A tryptophan on one of the target's strands offers its broad indole ring to a binder, with leucines, valines and a second tryptophan nearby and several arginines around the edges. The target is a protein from Nocardioidaceae annotated as containing a putative pyridoxamine 5'-phosphate oxidase domain, and the binder is a helical minibinder of 63 residues. Every structure and binding effect described here is computed, and nothing has been measured.

Target sequence: MTAALVAESARRSRVCWLSYAYDEAGDRVRVEGRLVWHLWHEDALVVLSCPGPAEQVLPGIDRTGRVEVTMRSKDTKGRLLTWTGMVEVVEVGTASWSGHVEALLGVRLNLPDVDAAREDWAEHGIIVRIRPLPAPVG

Starting binder: MADLLEQIEHAAEGFKGYPDYEAAKKELKQGIREIAAENGVDLSEQEIEDIVEGLLLFFRERQ

Modelled complex:
């Protein structure tokens, strides 16, 4: 599995499945195979968590350090690609936040009010970057 | 509240194990267009294609 295959697979797809775990109220909560919108941006998988009819809410995504990503493989028709990534939360109010918001808006269709979306995402949203880790050595 | 992708995934569950891939793809695409319209969301044909092919593959590999 190569970094180029991950990047091309992520670039050519719009959805993937996320699997991760996080702590909540003394319990270990698992999210398995959660279908989400994604965007490949600047060598990372970008995912927005925000309430709304066209968006998704990802519980605990800002409190997990690792996620498994499953997506359609670019090179292997009829097969899935699963890889592990490190999670980084994008801080609201930074230039990085603004850049990620604009990249996400660039692929969203049919938003009735782009300015309202920017405000809503800043108030209620979480943006994460998921960077691929190398495959484990056997 | 179920988000758009959750509604789509739920609708797609009826096609687990469906033997005619092209027929399943066609029917699921139409279902997705209807779900998107009900939610006031406009999806491109490319987005619909990616979702459908991913879902049908995901179900086949996770049986």

At the outset, the binder's first and third helices lie against the target's Val15, Trp17, Leu35 and Trp37, while acidic binder residues pair with its Arg14, Arg34 and Arg72. Each step alters the working design, meaning the best one so far.

What happens with asparagine in place of Phe58, in the binder's third helix? Predicted affinity falls sharply. The phenyl ring rests on the target's Trp17, Thr70 and Leu80, and the variant has no reliable modelled position on the target. A small polar amide probably cannot cover this largely nonpolar patch, so Phe58 stays.

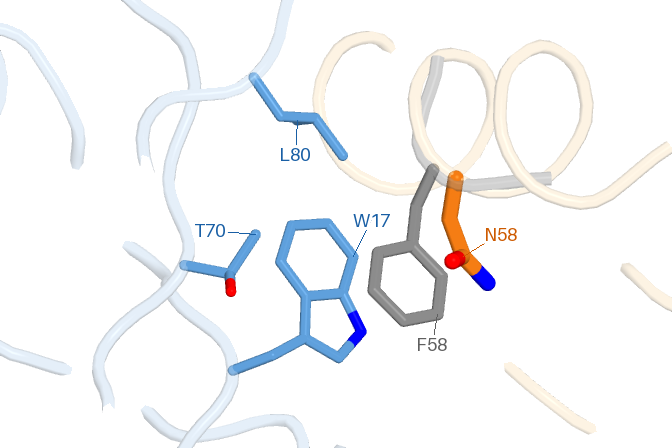
Asparagine in place of Phe58, overlaid on the working design's pose by Trp17, Thr70 and Leu80, with the old side chain gray, the new one orange and target residues blue. These views use one predicted model apiece and draw its polar contacts as dashes; the description keeps to bonds found in a majority of the models.

How does the binder fare with tryptophan in place of Leu43, in the loop before that helix? It scores far below the working design. Leucine sits against the target's Trp37, whereas the variant cannot be placed with confidence. Both side chains are hydrophobic, which suggests that the bulk of the indole is the trouble. Leucine is retained.

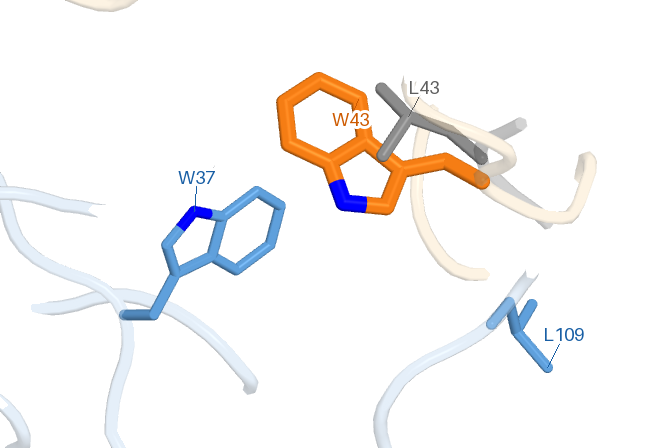
Tryptophan in place of Leu43, overlaid on the working design's pose near the target's Trp37 and Leu109.

Does serine in place of Asp3, near the binder's N-terminus, make a difference? Predicted affinity is about the same. Aspartate forms a salt bridge with the target's Arg34 and leans on Gln56, while serine trades these for contact with Pro53. This salt bridge appears dispensable, but the swap is not adopted.

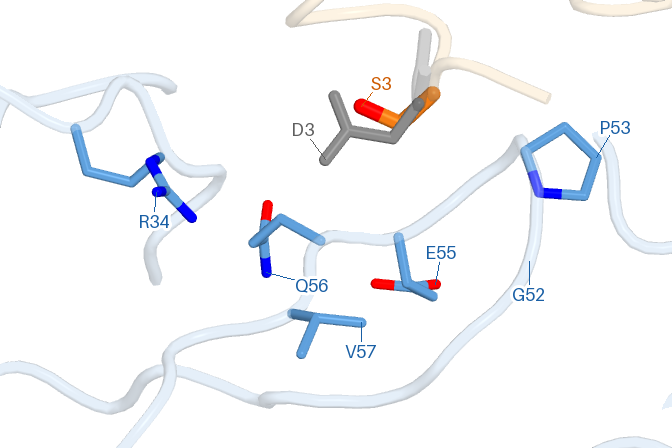
Serine in place of Asp3, with the target's Arg34, Pro53 and Gln56.

What comes of serine in place of Gly54, in the third helix? The swap is predicted to strengthen binding and is carried forward. Glycine only grazes the target's Trp17 and Arg72, but serine packs against Trp17. Elsewhere, the binder's Leu57 reaches Arg72 and its Val41 meets Pro53, though Leu4 loses a backbone hydrogen bond to Pro53. A small side chain plausibly fills a gap, and serine also suits a helix better than flexible glycine.

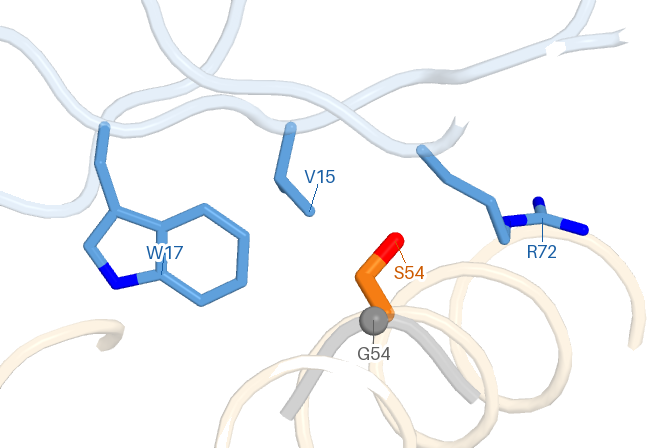
Serine in place of Gly54, beside the target's Val15, Trp17 and Arg72.

What about glycine in place of Asp3 together with isoleucine in place of Glu47? The pair scores level with the working design. Glycine gives up the salt bridge to the target's Arg34. Isoleucine settles against Arg14 and Trp37, whereas the glutamate makes only glancing contacts in the current model. A loss and a gain may cancel, or neither may matter much. Both swaps are set aside.

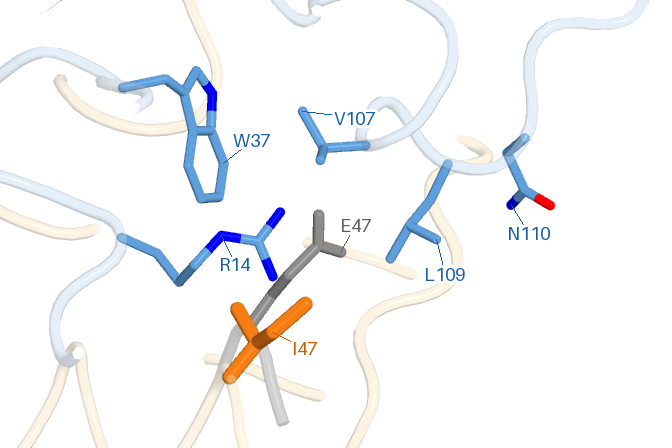
Isoleucine in place of Glu47, near the target's Arg14 and Trp37.

Where does arginine in place of Leu57, in the third helix, lead? It is predicted to destabilize the complex severely. Leucine lies among the target's Arg72, Gly78, Arg79 and Leu80, and with arginine no dependable binding arrangement emerges. A long, positively charged side chain between two target arginines likely brings both repulsion and crowding. Leu57 remains.

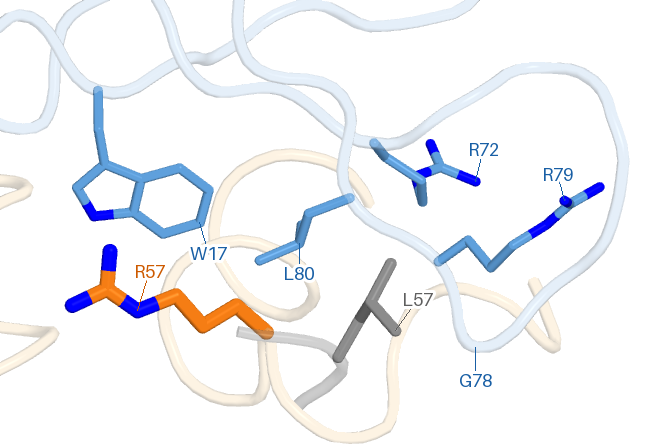
Arginine in place of Leu57, overlaid on the working design's pose among the target's Arg72, Gly78, Arg79 and Leu80.

How does glutamine in place of Asp3 compare? Predicted affinity is lower, so aspartate stays. Glutamine drops the Arg34 salt bridge and hydrogen bonds to the target's backbone at Cys50, Gly52, Glu55 and Val57. The contacts do not explain the decline, since serine and glycine lose the same bridge with no evident penalty. New hydrogen bonds in a model need not add up to a better design.

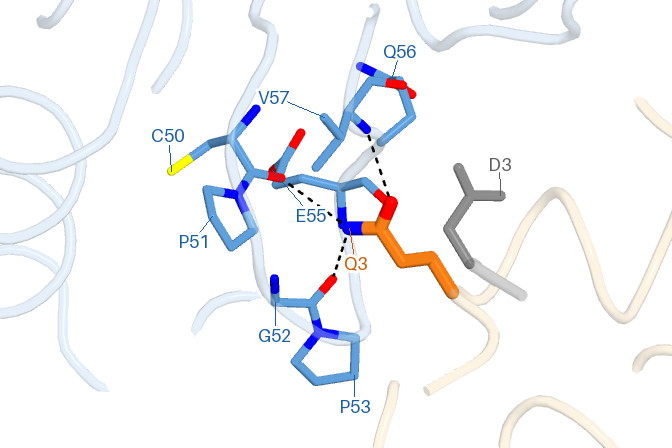
Glutamine in place of Asp3, with the target's Cys50, Gly52, Glu55 and Val57.

What follows from lysine in place of Glu6, in the first helix? The swap is predicted to weaken binding and is discarded. Either side chain only brushes the target's Arg34 in these models, so direct contact says little. Charge acts at a distance, however, and turning a negative group positive beside an arginine is a plausible cost.

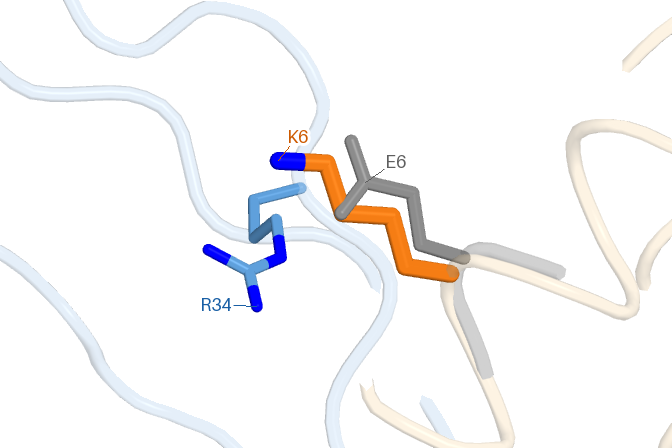
Lysine in place of Glu6, near the target's Arg34.

What is the effect of tyrosine in place of Phe58? Predicted affinity rises, and tyrosine joins the working design. Phenylalanine here contacts the target's Trp17 and Leu80, while tyrosine contacts Trp17 and Thr70. It keeps the aromatic ring that asparagine lacks, and its hydroxyl may suit the more polar surroundings of the threonine, although the model shows no hydrogen bond from it.

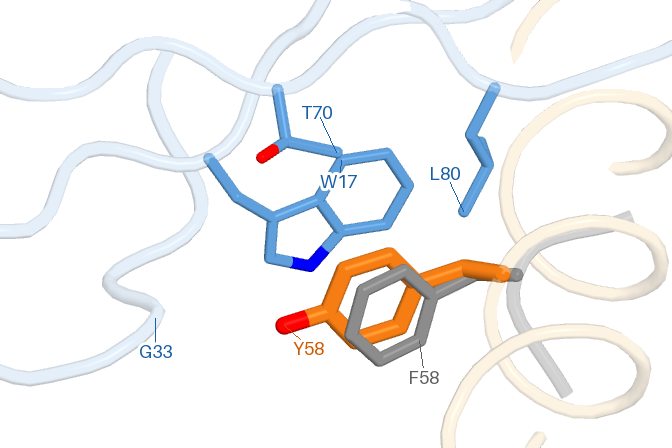
Tyrosine in place of Phe58, with the target's Trp17, Thr70 and Leu80.

How does valine in place of Glu9, in the first helix, turn out? It scores above the working design and is kept. Glutamate hydrogen bonds to the target's Trp17 and touches Leu35, whereas valine packs against both. A compact nonpolar group probably suits this surface better than a charge that must shed water to approach it. The binder's Glu6 also regains its starting salt bridge with Arg34, which may contribute.

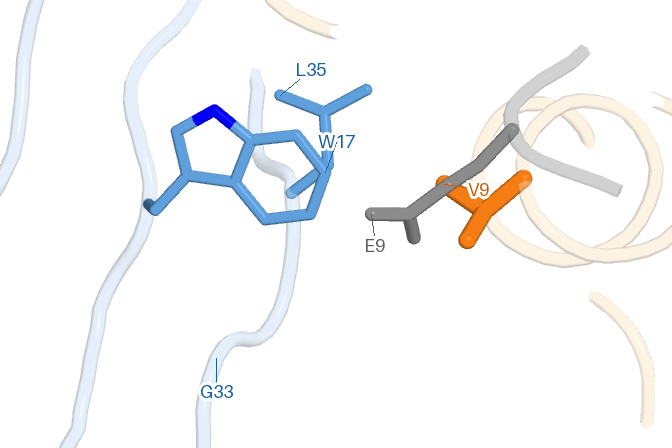
Valine in place of Glu9, beside the target's Trp17 and Leu35.

Does anything change with isoleucine in place of Leu4, at the start of the same helix? Predicted affinity holds steady. Leucine skims the target's surface, while isoleucine contacts Ala54 and restores the backbone hydrogen bond to Pro53. Meanwhile the binder's Asp3 loses a hydrogen bond to the backbone of Val57. This edge seems to rearrange at little gain or cost, and leucine stays.

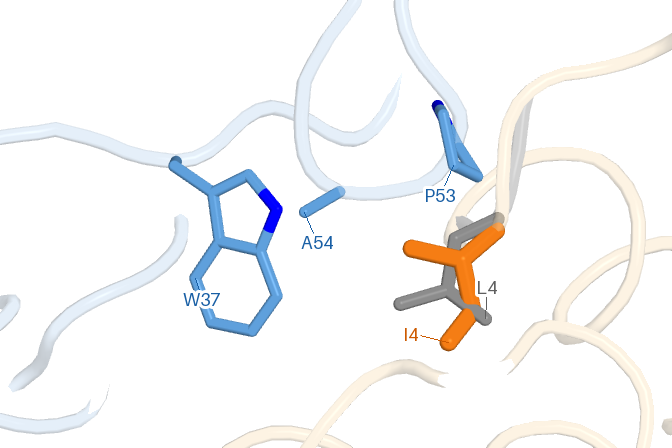
Isoleucine in place of Leu4, near the target's Trp37, Pro53 and Ala54.

What does glutamine in place of Glu61, near the binder's C-terminus, do? The two designs score alike. Glutamate lies against the target's Arg79 and Leu80 and hydrogen bonds to the Leu80 backbone, and of these glutamine keeps only the packing against Leu80. Neither the charge nor that bond looks essential. The working design is unchanged.

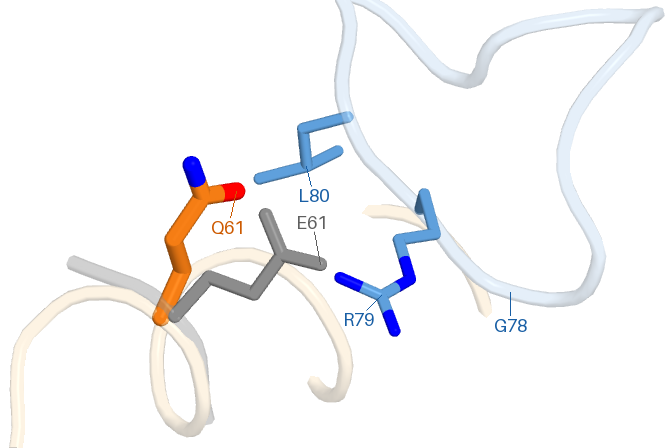
Glutamine in place of Glu61, with the target's Gly78, Arg79 and Leu80.

What results from isoleucine in place of Val9 along with phenylalanine in place of Leu57? Predicted affinity is far lower, and neither swap is kept. Isoleucine meets the target's Trp17 and Leu35 just as valine does. Phenylalanine, though, loses leucine's contacts with Gly78, Arg79 and Leu80 and rests on Arg72 instead. That points to a ring fitting poorly at position 57, but the paired swaps leave the blame uncertain.

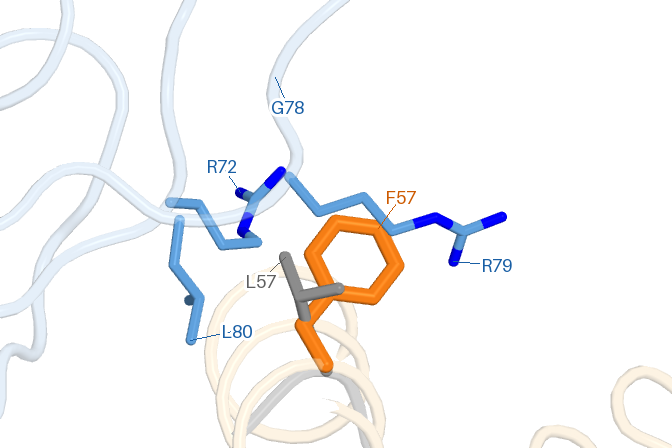
Phenylalanine in place of Leu57, by the target's Arg72, Gly78, Arg79 and Leu80.

And what of threonine in place of Leu57? Predicted affinity is essentially unchanged, so leucine remains. Threonine preserves the contacts with the target's Gly78, Arg79 and Leu80 and adds Arg72. Set beside the arginine and phenylalanine variants, this suggests that a modest, uncharged side chain matters more here than strong hydrophobicity.

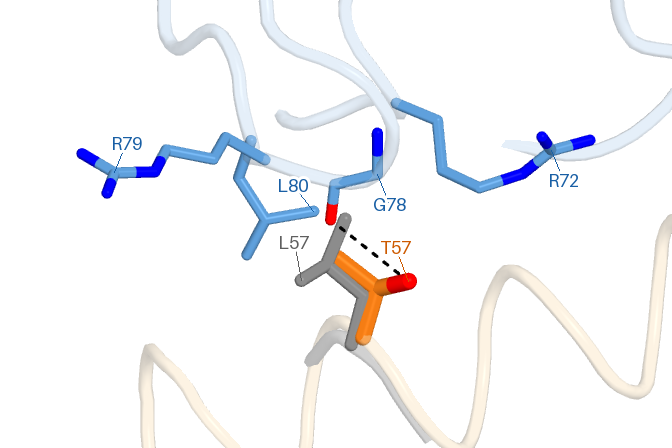
Threonine in place of Leu57, among the target's Arg72, Gly78, Arg79 and Leu80.

How is the design affected by histidine in place of Asp42, in the loop before the third helix? It scores much as before. Aspartate hardly reaches the target's Asn110, while histidine packs against it and gains a hydrogen bond involving backbone. Such peripheral contacts may be worth little because water makes an equally good partner. The swap is left out.

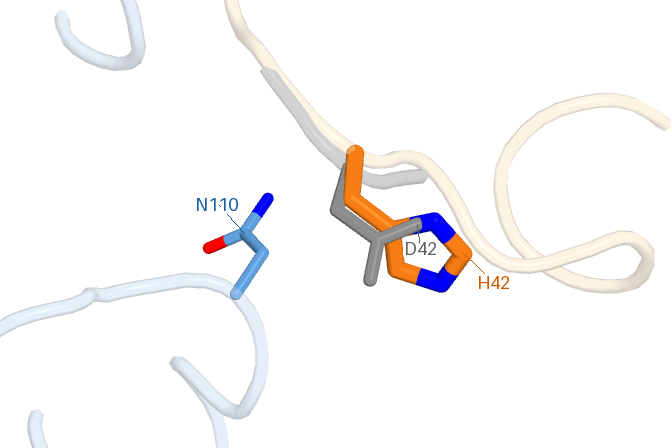
Histidine in place of Asp42, next to the target's Asn110.

What happens with glutamine in place of Tyr58? The swap is predicted to weaken binding drastically. Tyrosine covers the target's Trp17 and Thr70, and the variant's placement becomes too uncertain to read contacts from. Glutamine is longer than asparagine yet fares similarly, supporting the inference that this position needs a broad ring face. Tyrosine is retained.

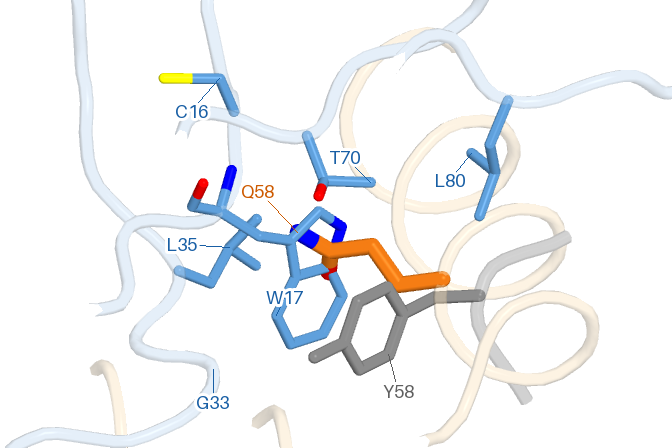
Glutamine in place of Tyr58, overlaid on the working design's pose near the target's Trp17, Thr70 and Leu80.

Does alanine in place of Leu55, in the third helix, alter the picture? Predicted affinity barely moves. Leucine packs against the target's Trp17, which alanine scarcely reaches, and the binder's Tyr58 picks up contact with Leu80. Leucine's contribution may be small, or alanine's strong helix preference may offset its loss. The working design keeps leucine.

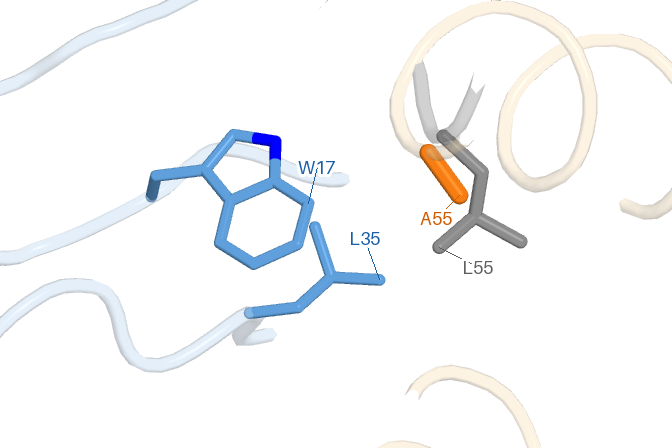
Alanine in place of Leu55, near the target's Trp17 and Leu35.

What about isoleucine in place of Leu55 combined with aspartate in place of Glu61? Together they are predicted to stabilize the complex, and both are carried forward. Isoleucine keeps the contact with the target's Trp17 and adds Leu35, while the shorter aspartate withdraws from Arg79 and Leu80. The binder's Ser54 also gains a backbone hydrogen bond with Trp17, and its Leu5 regains Val15. Closer packing around Trp17 is an appealing explanation, but neither swap is tested alone.

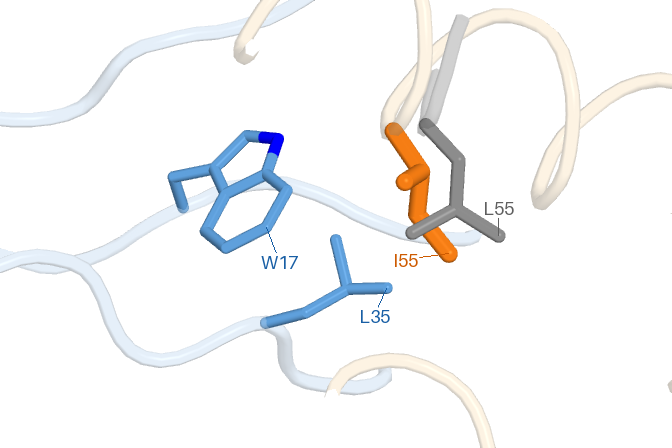
Isoleucine in place of Leu55, beside the target's Trp17 and Leu35.

How does the binder fare with phenylalanine in place of Val9 and glutamate in place of Ser54? It scores far below the working design, and both swaps are dropped. Valine contacts the target's Trp17 and Leu35, serine hydrogen bonds with Trp17, and the variant yields no trustworthy complex. Both replacements add bulk near the same indole, and one also adds charge, so either or both could be responsible.

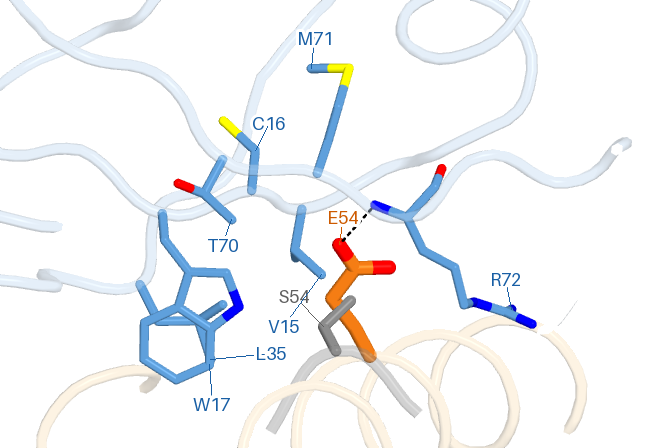
Glutamate in place of Ser54, overlaid on the working design's pose near the target's Val15, Trp17 and Arg72.

The best design overall therefore carries Val9, Ser54, Ile55, Tyr58 and Asp61. It scores far above the starting binder, and its interface is predicted with confidence.

Final binder: MADLLEQIVHAAEGFKGYPDYEAAKKELKQGIREIAAENGVDLSEQEIEDIVESILLYFRDRQ

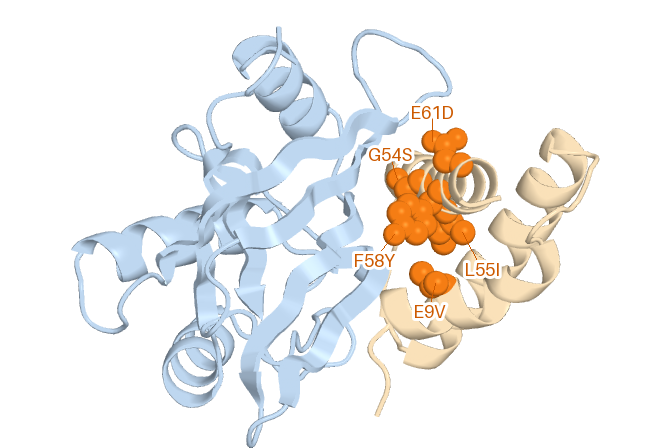
The whole final complex, with the target pale blue, the binder pale orange and the side chains that differ from the start as orange spheres.

The predictions favor a binder that surrounds the target's Trp17 with closely fitting side chains. That means an aromatic ring at binder position 58, preferably tyrosine, a compact nonpolar residue such as valine at 9 and a small one such as serine at 54. Isoleucine suits position 55, though its benefit is seen only alongside Asp61. Position 57 takes leucine or threonine against the target's Gly78 and Leu80. Leu43 covers the target's Trp37, together with Leu5 and Ile51, which are never varied.

Around this center, the binder's Asp3 and Glu6 pair with the target's Arg34, Glu47 with Arg14, and Asp50 with Arg72. Not all these charges appear necessary, and added contacts from positions 3, 4 and 42 bring no predicted gain. The models argue against amides at 58 and 3, tryptophan at 43, and positive charge at 6 or 57, where target arginines lie close. On the less certain evidence of paired swaps, they also discourage larger side chains at 9, 54 and 57.